# Designing a minibinder against a MazG family protein

The only tryptophan in this MazG family protein sat on a helix near the end of the chain, flanked by lysines. Together with an earlier helical stretch of leucines, small residues and charged side chains, it formed the site for a 92-residue minibinder. All structures and outcomes here were predicted by computation, and none rests on a binding measurement.

Target sequence, possibly one domain of the protein: MGTMDKIIKLSMENEKSLEQIALKMSEEVGEVSQALLSHLKASGSEYKKLGAEDVIEECVDVMIVAYSLIFKLGGNNSDIHRLTREKVDKWEEKVRG

Starting binder: SNLSKKKKELIAQIEALMGENQGYQAQARFLVDLLEDNEGDKKAEAEIRKELAKVFAKLAQIAKEEARLFAQLAKESGDESAANFDKMYDFN

This is the structural model for those sequences.
Amino acid sequence: MGTMDKIIKLSMENEKSLEQIALKMSEEVGEVSQALLSHLKASGSEYKKLGAEDVIEECVDVMIVAYSLIFKLGGNNSDIHRLTREKVDKWEEKVRG
Amino acid sequence: SNLSKKKKELIAQIEALMGENQGYQAQARFLVDLLEDNEGDKKAEAEIRKELAKVFAKLAQIAKEEARLFAQLAKESGDESAANFDKMYDFN
């Protein structure tokens, strides 16, 4: 079973309400901000590397919770791929513009 | 220097917003727990969801302001790409 299939399965088995998932996402976004500020205040290359890994980990947590919310609302991988492509194309247009 | 002072001010503003965020998160958690405790009481659930929506709106507002301040902090650190923050992440 692939990692995305595991996220789908766990999300559908999850008894959490939409409000609980939204709260969890807000908490993880707060963790990203906290980790990022700590990283930006750090000195020395080794300390900054460890801080960067923390920021990346928190970003991954946000991504997993966001996927869970999408799946709980009835979204699927096809929706994610289509919308991501559409938004990235628009973003590219704005940057190149 | 003025640059160092401005970065310190931006960091202090971000830290203040993080504290405010923690307060609204605690409030949201209390309301979510209260919603679970009142399962089946439709009148109470509606009132709790109304208050929870207000708290989520505050959390969203804080997140938007934090993003703006982080972009300013990056700009003050010489990151030229941060100067076009809205264009870099415009998905509309």

The binder's first two helices lay against the target from Glu19 to Lys41, while its tail loop met the target's Lys87, Trp91 and Lys94. Each trial changed binder residues in the parent, meaning the best design up to that point.

## Trial 1: Position 56

Tryptophan in place of Phe56, in the second helix, left predicted affinity about the same. Phenylalanine had rested on the target's Ala22 and Leu23, whereas the larger ring touched Glu19 and Ala22. It seemed to trade one surface for another, and the parent was kept.

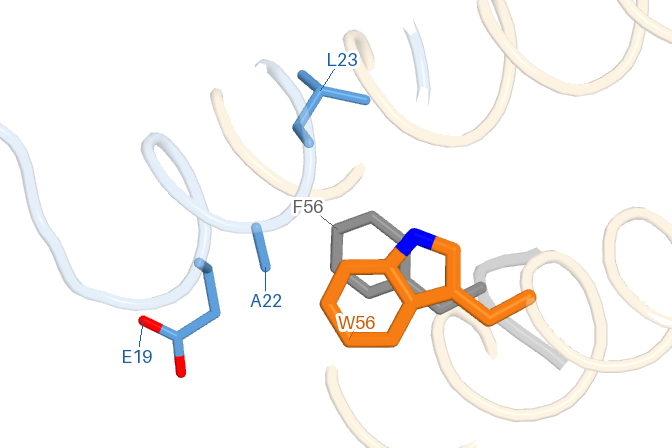
Tryptophan in place of Phe56 near the target's Glu19, Ala22 and Leu23, with the old side chain gray, the new one orange and target residues blue, as in the other close-ups. These views use one predicted model apiece and draw its polar contacts as dashes; the text follows the consensus of the predictions, so the two can differ.

## Trial 2: Position 88

With aspartate in place of Met88, in the tail, predicted affinity held steady. Methionine had a backbone hydrogen bond with the target's Trp91, and aspartate only grazed Trp91 and Val95. That bond appeared dispensable, but the change was not adopted.

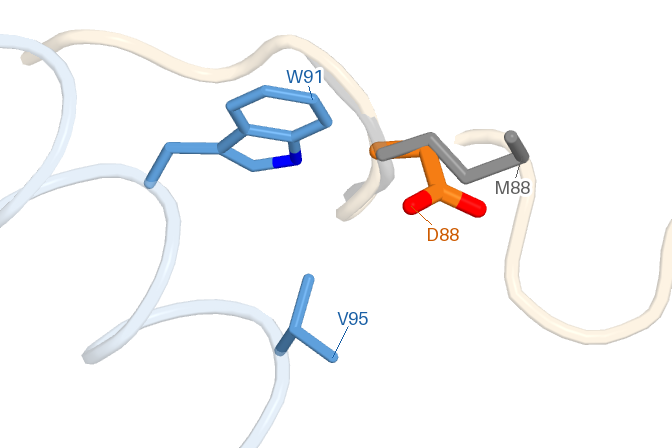
Aspartate in place of Met88, beside the target's Trp91 and Val95.

## Trial 3: Positions 15 and 70

Tryptophan in place of Glu15 and isoleucine in place of Phe70 made predicted affinity fall. In the parent, Glu15 on the first helix touched the target's Leu37 and formed a salt bridge with Lys41, while Phe70 on the second covered Ser33, Leu36, Leu37 and Leu40. The discarded variant could not be docked reliably, so its contacts were unknown. Removing the charge or shrinking the hydrophobic cover could each have hurt.

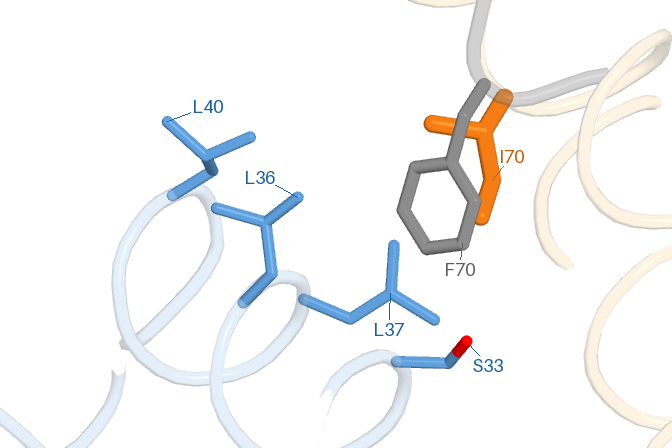
Isoleucine in place of Phe70, with the target's Ser33, Leu36, Leu37 and Leu40.

## Trial 4: Positions 59 and 88

Methionine in place of Leu59, with alanine in place of Met88, produced no clear shift in predicted affinity. Position 59, in the second helix, only brushed the target with either side chain, and alanine lost the backbone bond to the target's Trp91. Elsewhere, the binder's first helix gained contact with the target's Leu23 as its second lost touch with Leu40, perhaps an even exchange. The parent stayed.

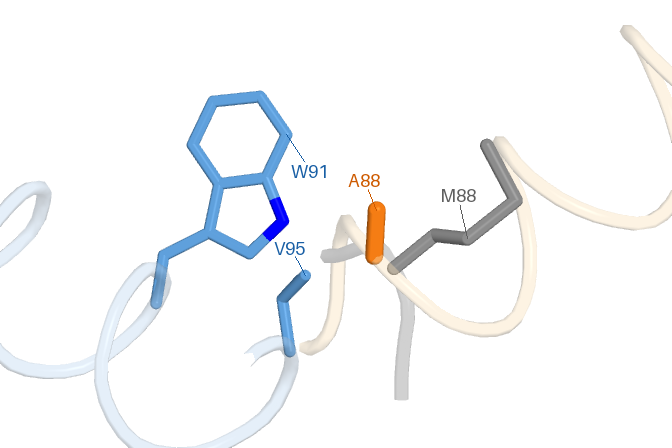
Alanine in place of Met88, near the target's Trp91 and Val95.

## Trial 5: Positions 21 and 88

Tyrosine in place of Asn21 and glutamine in place of Met88 raised predicted affinity, and both were carried forward. Asn21, in the first helix, had made no lasting contact. Tyrosine lay against the target's Ser26 and Gly30 and hydrogen-bonded to the Ser26 backbone. Glycine has no side chain, so it leaves room for a ring to settle close to a helix. Gln88 hydrogen-bonded to the target's Trp91, and the two contributions could not be separated.

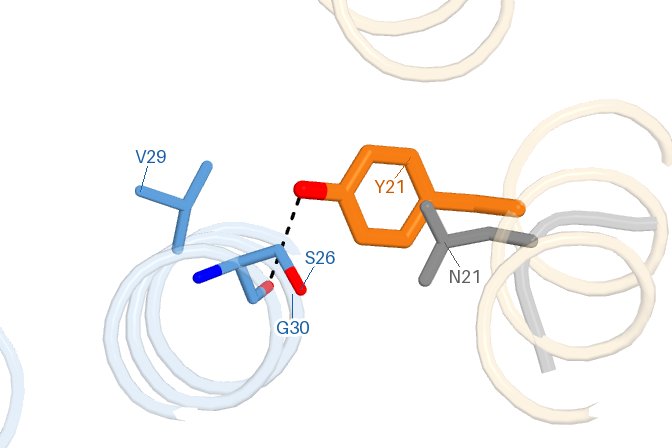
Tyrosine in place of Asn21, with the target's Ser26, Val29 and Gly30.

## Trial 6: Positions 35 and 66

Given asparagine in place of Leu35 and phenylalanine in place of Glu66, the binder fell in predicted affinity. Leu35, in the first helix, had leaned on the target's Glu19, a contact asparagine did not sustain. In the second helix, phenylalanine touched the target's Ser33 but could not replace glutamate's hydrogen bond to it. Either loss might have mattered, and both changes were dropped.

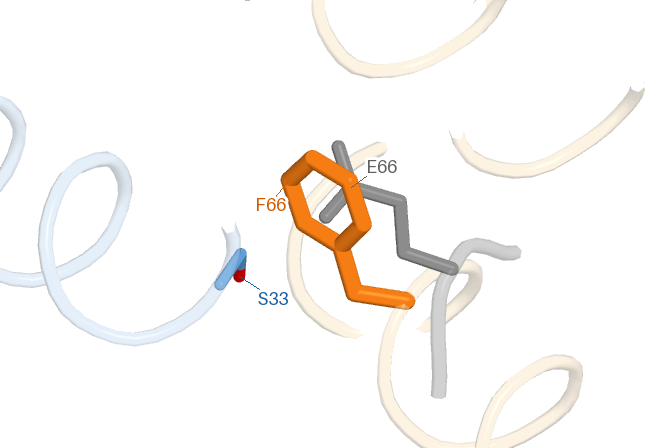
Phenylalanine in place of Glu66, next to the target's Ser33.

## Trial 7: Position 18

Tyrosine in place of Met18, in the first helix, lowered predicted affinity. Methionine had contacted the target's Gln34 and Leu37, whereas tyrosine met Gly30 and Gln34. The binder's Phe56 also lost the target's Ala22. The ring probably fitted poorly, giving up hydrophobic contact with the leucine, and methionine was retained.

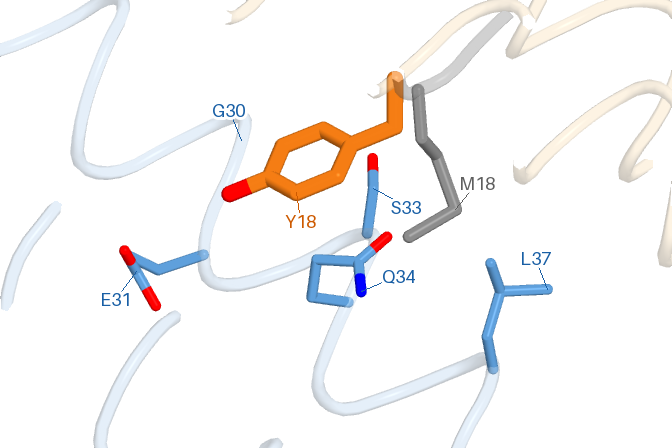
Tyrosine in place of Met18, among the target's Gly30, Glu31, Ser33, Gln34 and Leu37.

## Trial 8: Position 90

Asparagine in place of Asp90, in the tail, made little difference to predicted affinity. Both side chains rested on the target's Lys94, and the variant added a hydrogen bond between its backbone and that of the target's Trp91. A negative charge seemed unnecessary here despite the nearby lysine. The parent was unchanged.

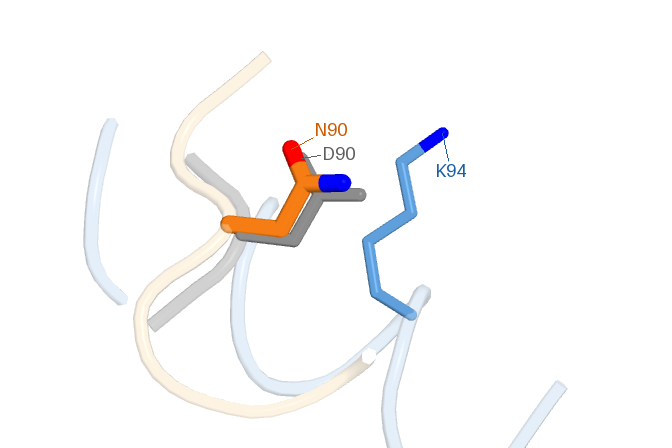
Asparagine in place of Asp90, beside the target's Lys94.

## Trial 9: Positions 88 and 89

With aspartate in place of Gln88 and phenylalanine in place of Tyr89, predicted affinity stayed level. Position 88 still bonded to the target's Trp91, now through backbone, and phenylalanine lay against that tryptophan as tyrosine had. The tyrosine hydroxyl thus appeared to add little. Neither tail change was kept.

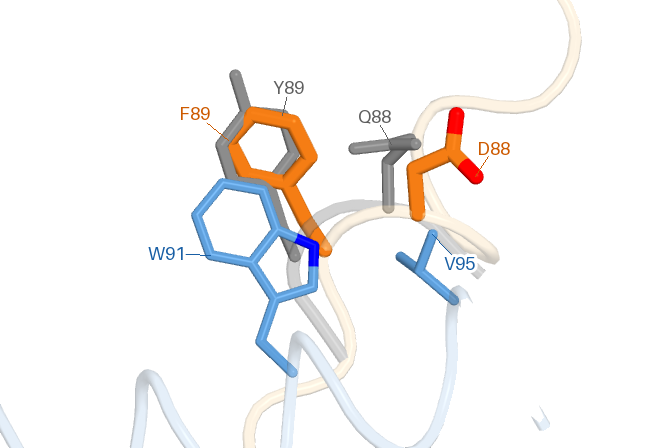
Aspartate in place of Gln88 and phenylalanine in place of Tyr89, with the target's Trp91 and Val95.

## Trial 10: Position 18

When the binder carried isoleucine in place of Met18, predicted affinity rose. Isoleucine preserved the contacts with the target's Gln34 and Leu37 and added Ser33. Compact and less flexible than methionine, it plausibly filled this spot while holding the leucine contact that tyrosine had given up. This design became the parent.

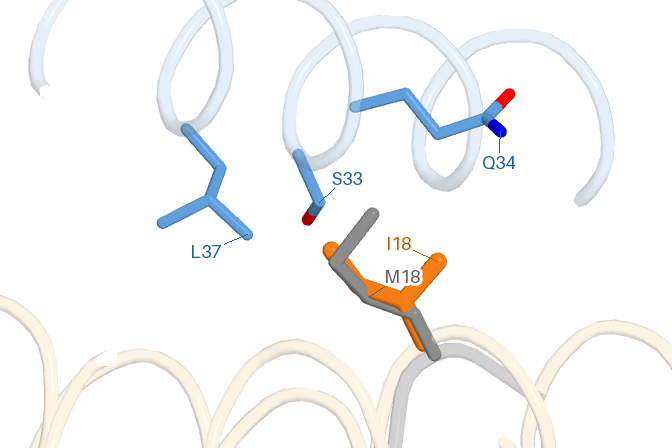
Isoleucine in place of Met18, against the target's Ser33, Gln34 and Leu37.

## Trial 11: Position 49

Glutamate in place of Arg49, in the second helix, scarcely moved predicted affinity. A salt bridge with the target's Glu19 gave way to contact between like charges, which would ordinarily be unfavorable. The contacts did not explain this tolerance, though water may have screened the charges. Arginine stayed.

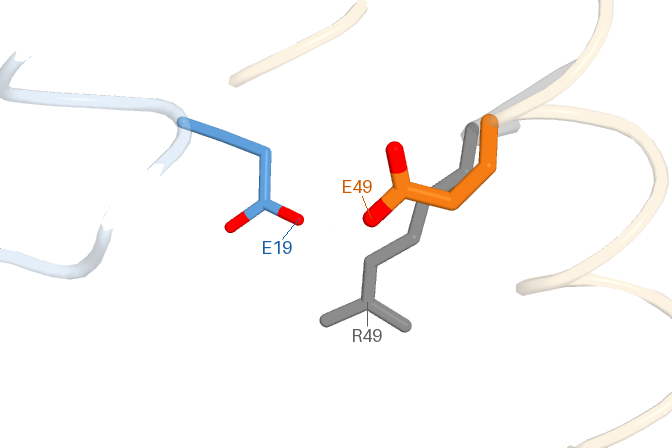
Glutamate in place of Arg49, near the target's Glu19.

## Trial 12: Positions 25 and 91

Serine in place of Gln25, together with isoleucine in place of Phe91, brought a fall in predicted affinity. Gln25, in the first helix, had covered the target's Ser26 and Glu27 and hydrogen-bonded to Ser26; the short serine only skimmed Leu23. The binder's Val32 also lost the target's Glu19 and Gln20. In the tail, isoleucine kept phenylalanine's partners, the target's Lys87 and Trp91. The visible losses lay mainly along the first helix, but neither change was tested alone, and both were rejected.

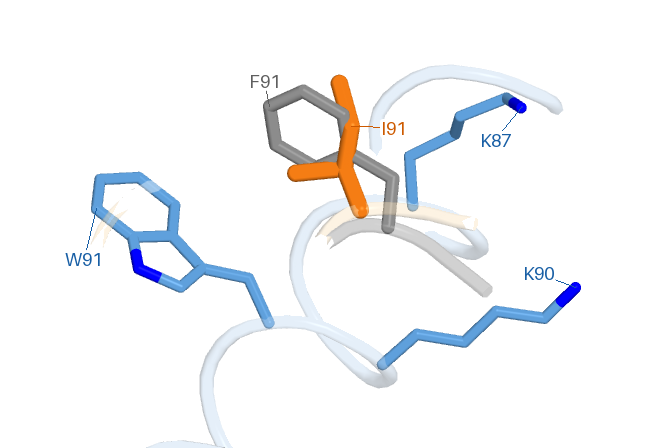
Isoleucine in place of Phe91, with the target's Lys87, Lys90 and Trp91.

## Trial 13: Positions 29 and 70

With asparagine in place of Arg29 and tyrosine in place of Phe70, predicted affinity fell. Arg29, in the first helix, had lain across the target's Leu23 and formed a salt bridge with Glu27. Asparagine, short and neutral, hardly reached Leu23. Tyr70 gained hydrogen bonding to the target's Ser33 and kept Leu36 and Leu40, but lost Leu37. The pair was set aside.

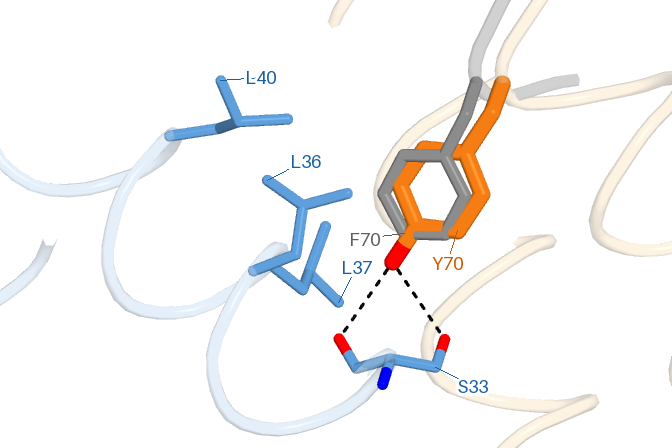
Tyrosine in place of Phe70, with the target's Ser33, Leu36, Leu37 and Leu40.

## Trial 14: Position 70

On its own, tyrosine in place of Phe70 left predicted affinity essentially unchanged, and the parent stood. Hydrogen bonding to the side chain and backbone of the target's Ser33 again came at the expense of Leu37, apparently an even trade. This pointed to the loss of the binder's Arg29 as the likely cause of the previous fall.

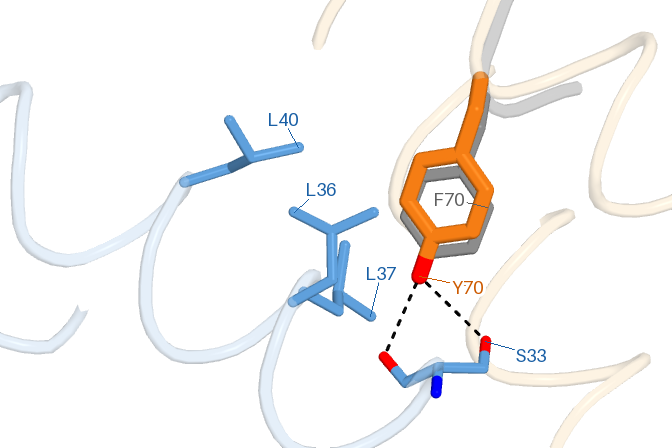
Tyrosine in place of Phe70 as a single change, near the target's Ser33, Leu36, Leu37 and Leu40.

## Trial 15: Positions 35 and 66

Phenylalanine in place of Leu35 and asparagine in place of Glu66 sent predicted affinity sharply down. Phenylalanine did not maintain leucine's contact with the target's Glu19, and the binder's Val32 lost Glu19 too. Asn66 still hydrogen-bonded to the target's Ser33. As in trial 6, both positions had changed, so neither could be singled out, and the contacts did not explain the size of the fall. Both changes were discarded.

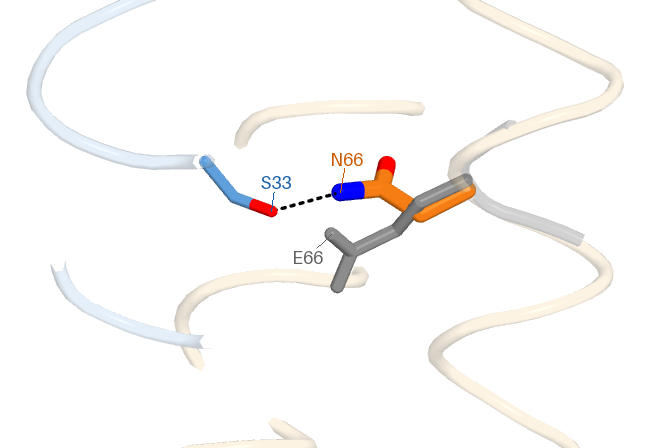
Asparagine in place of Glu66, beside the target's Ser33.

## Trial 16: Position 25

Leucine in place of Gln25 lifted predicted affinity and was carried forward. It lay against the target's Ser26 and Glu27 as glutamine had, but without the hydrogen bond. Leucine can cover the carbon atoms of these polar residues without the cost of stripping water from an amide. Coverage may therefore have mattered more than polarity, which also fitted the fall seen when serine occupied this position.

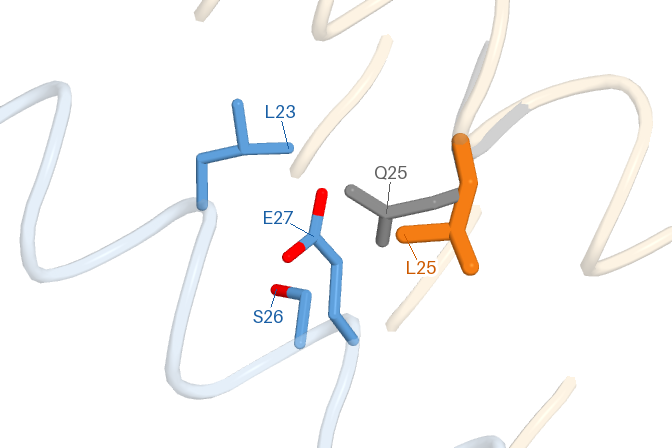
Leucine in place of Gln25, with the target's Leu23, Ser26 and Glu27.

## Trial 17: Positions 39 and 92

With lysine in place of Glu39 and aspartate in place of Asn92, predicted affinity rose, and both were kept. Position 39, in the loop after the first helix, had no persistent target contact before or after. At the binder's end, a backbone hydrogen bond with the target's Lys94 gave way to glancing contact with Lys90 and Lys94. The contacts did not account for the rise. Attraction between aspartate and those lysines was possible, but neither change was isolated.

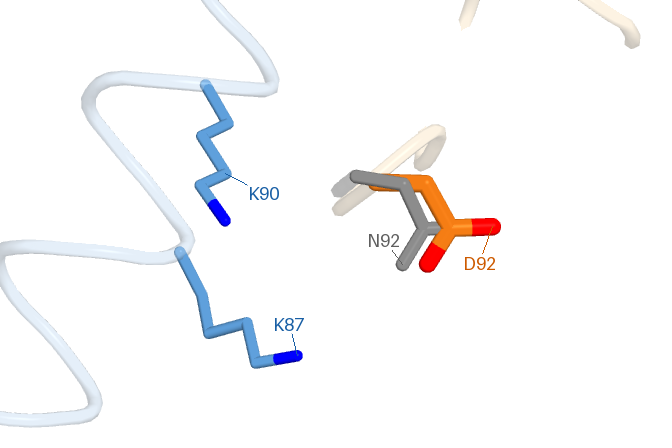
Aspartate in place of Asn92, near the target's Lys87 and Lys90.

## The final design

The design from trial 17 was the best overall, with a confidently modelled interface and predicted affinity far above that of the start. It carried Ile18, Tyr21, Leu25, Lys39, Gln88 and Asp92 as its changes.

Final binder: SNLSKKKKELIAQIEALIGEYQGYLAQARFLVDLLEDNKGDKKAEAEIRKELAKVFAKLAQIAKEEARLFAQLAKESGDESAANFDKQYDFD

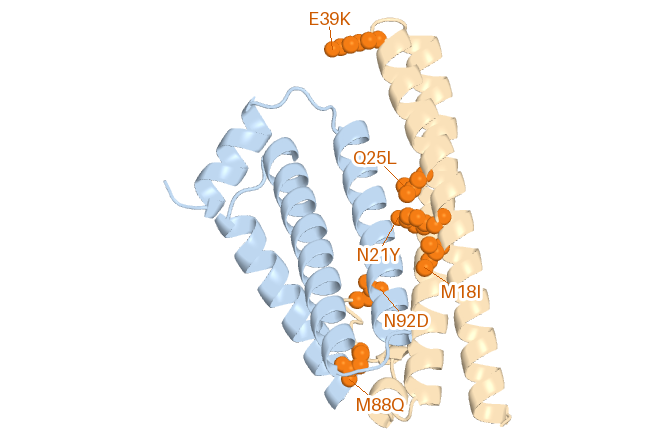
The final complex, with the target pale blue, the binder pale orange and side chains that differ from the start as orange spheres.

## What this target wants from a binder

The predictions favored close hydrophobic cover along the target's helix from Glu19 to Lys41. The clearest gains came from aliphatic side chains: isoleucine at binder position 18, against the target's Ser33, Gln34 and Leu37, and leucine at 25, against Ser26 and Glu27. The binder's Tyr21, over the target's Ser26 and Gly30, belonged to a favored pair. At binder position 70, either phenylalanine or tyrosine served the target's leucine patch, which the binder's Ile11, Ile14 and Leu73 also covered.

Among charged binder residues, the predictions supported a long, positive Arg29 reaching the target's Glu27, whereas the salt bridge from Arg49 was dispensable. The tail held aromatic rings at 89 and 91 against the target's Trp91, tolerated variety at 88 and 90, and did better with Asp92 when Lys39 accompanied it.

The predictions disfavored tyrosine at binder position 18 and, by inference, asparagine at 29. They also argued against replacing Leu35 with Glu66, Glu15 with Phe70, or Gln25 with Phe91 in the paired ways tried here, although the responsible member of each pair remained uncertain. Added bulk or hydrogen bonding did not by itself bring a predicted gain.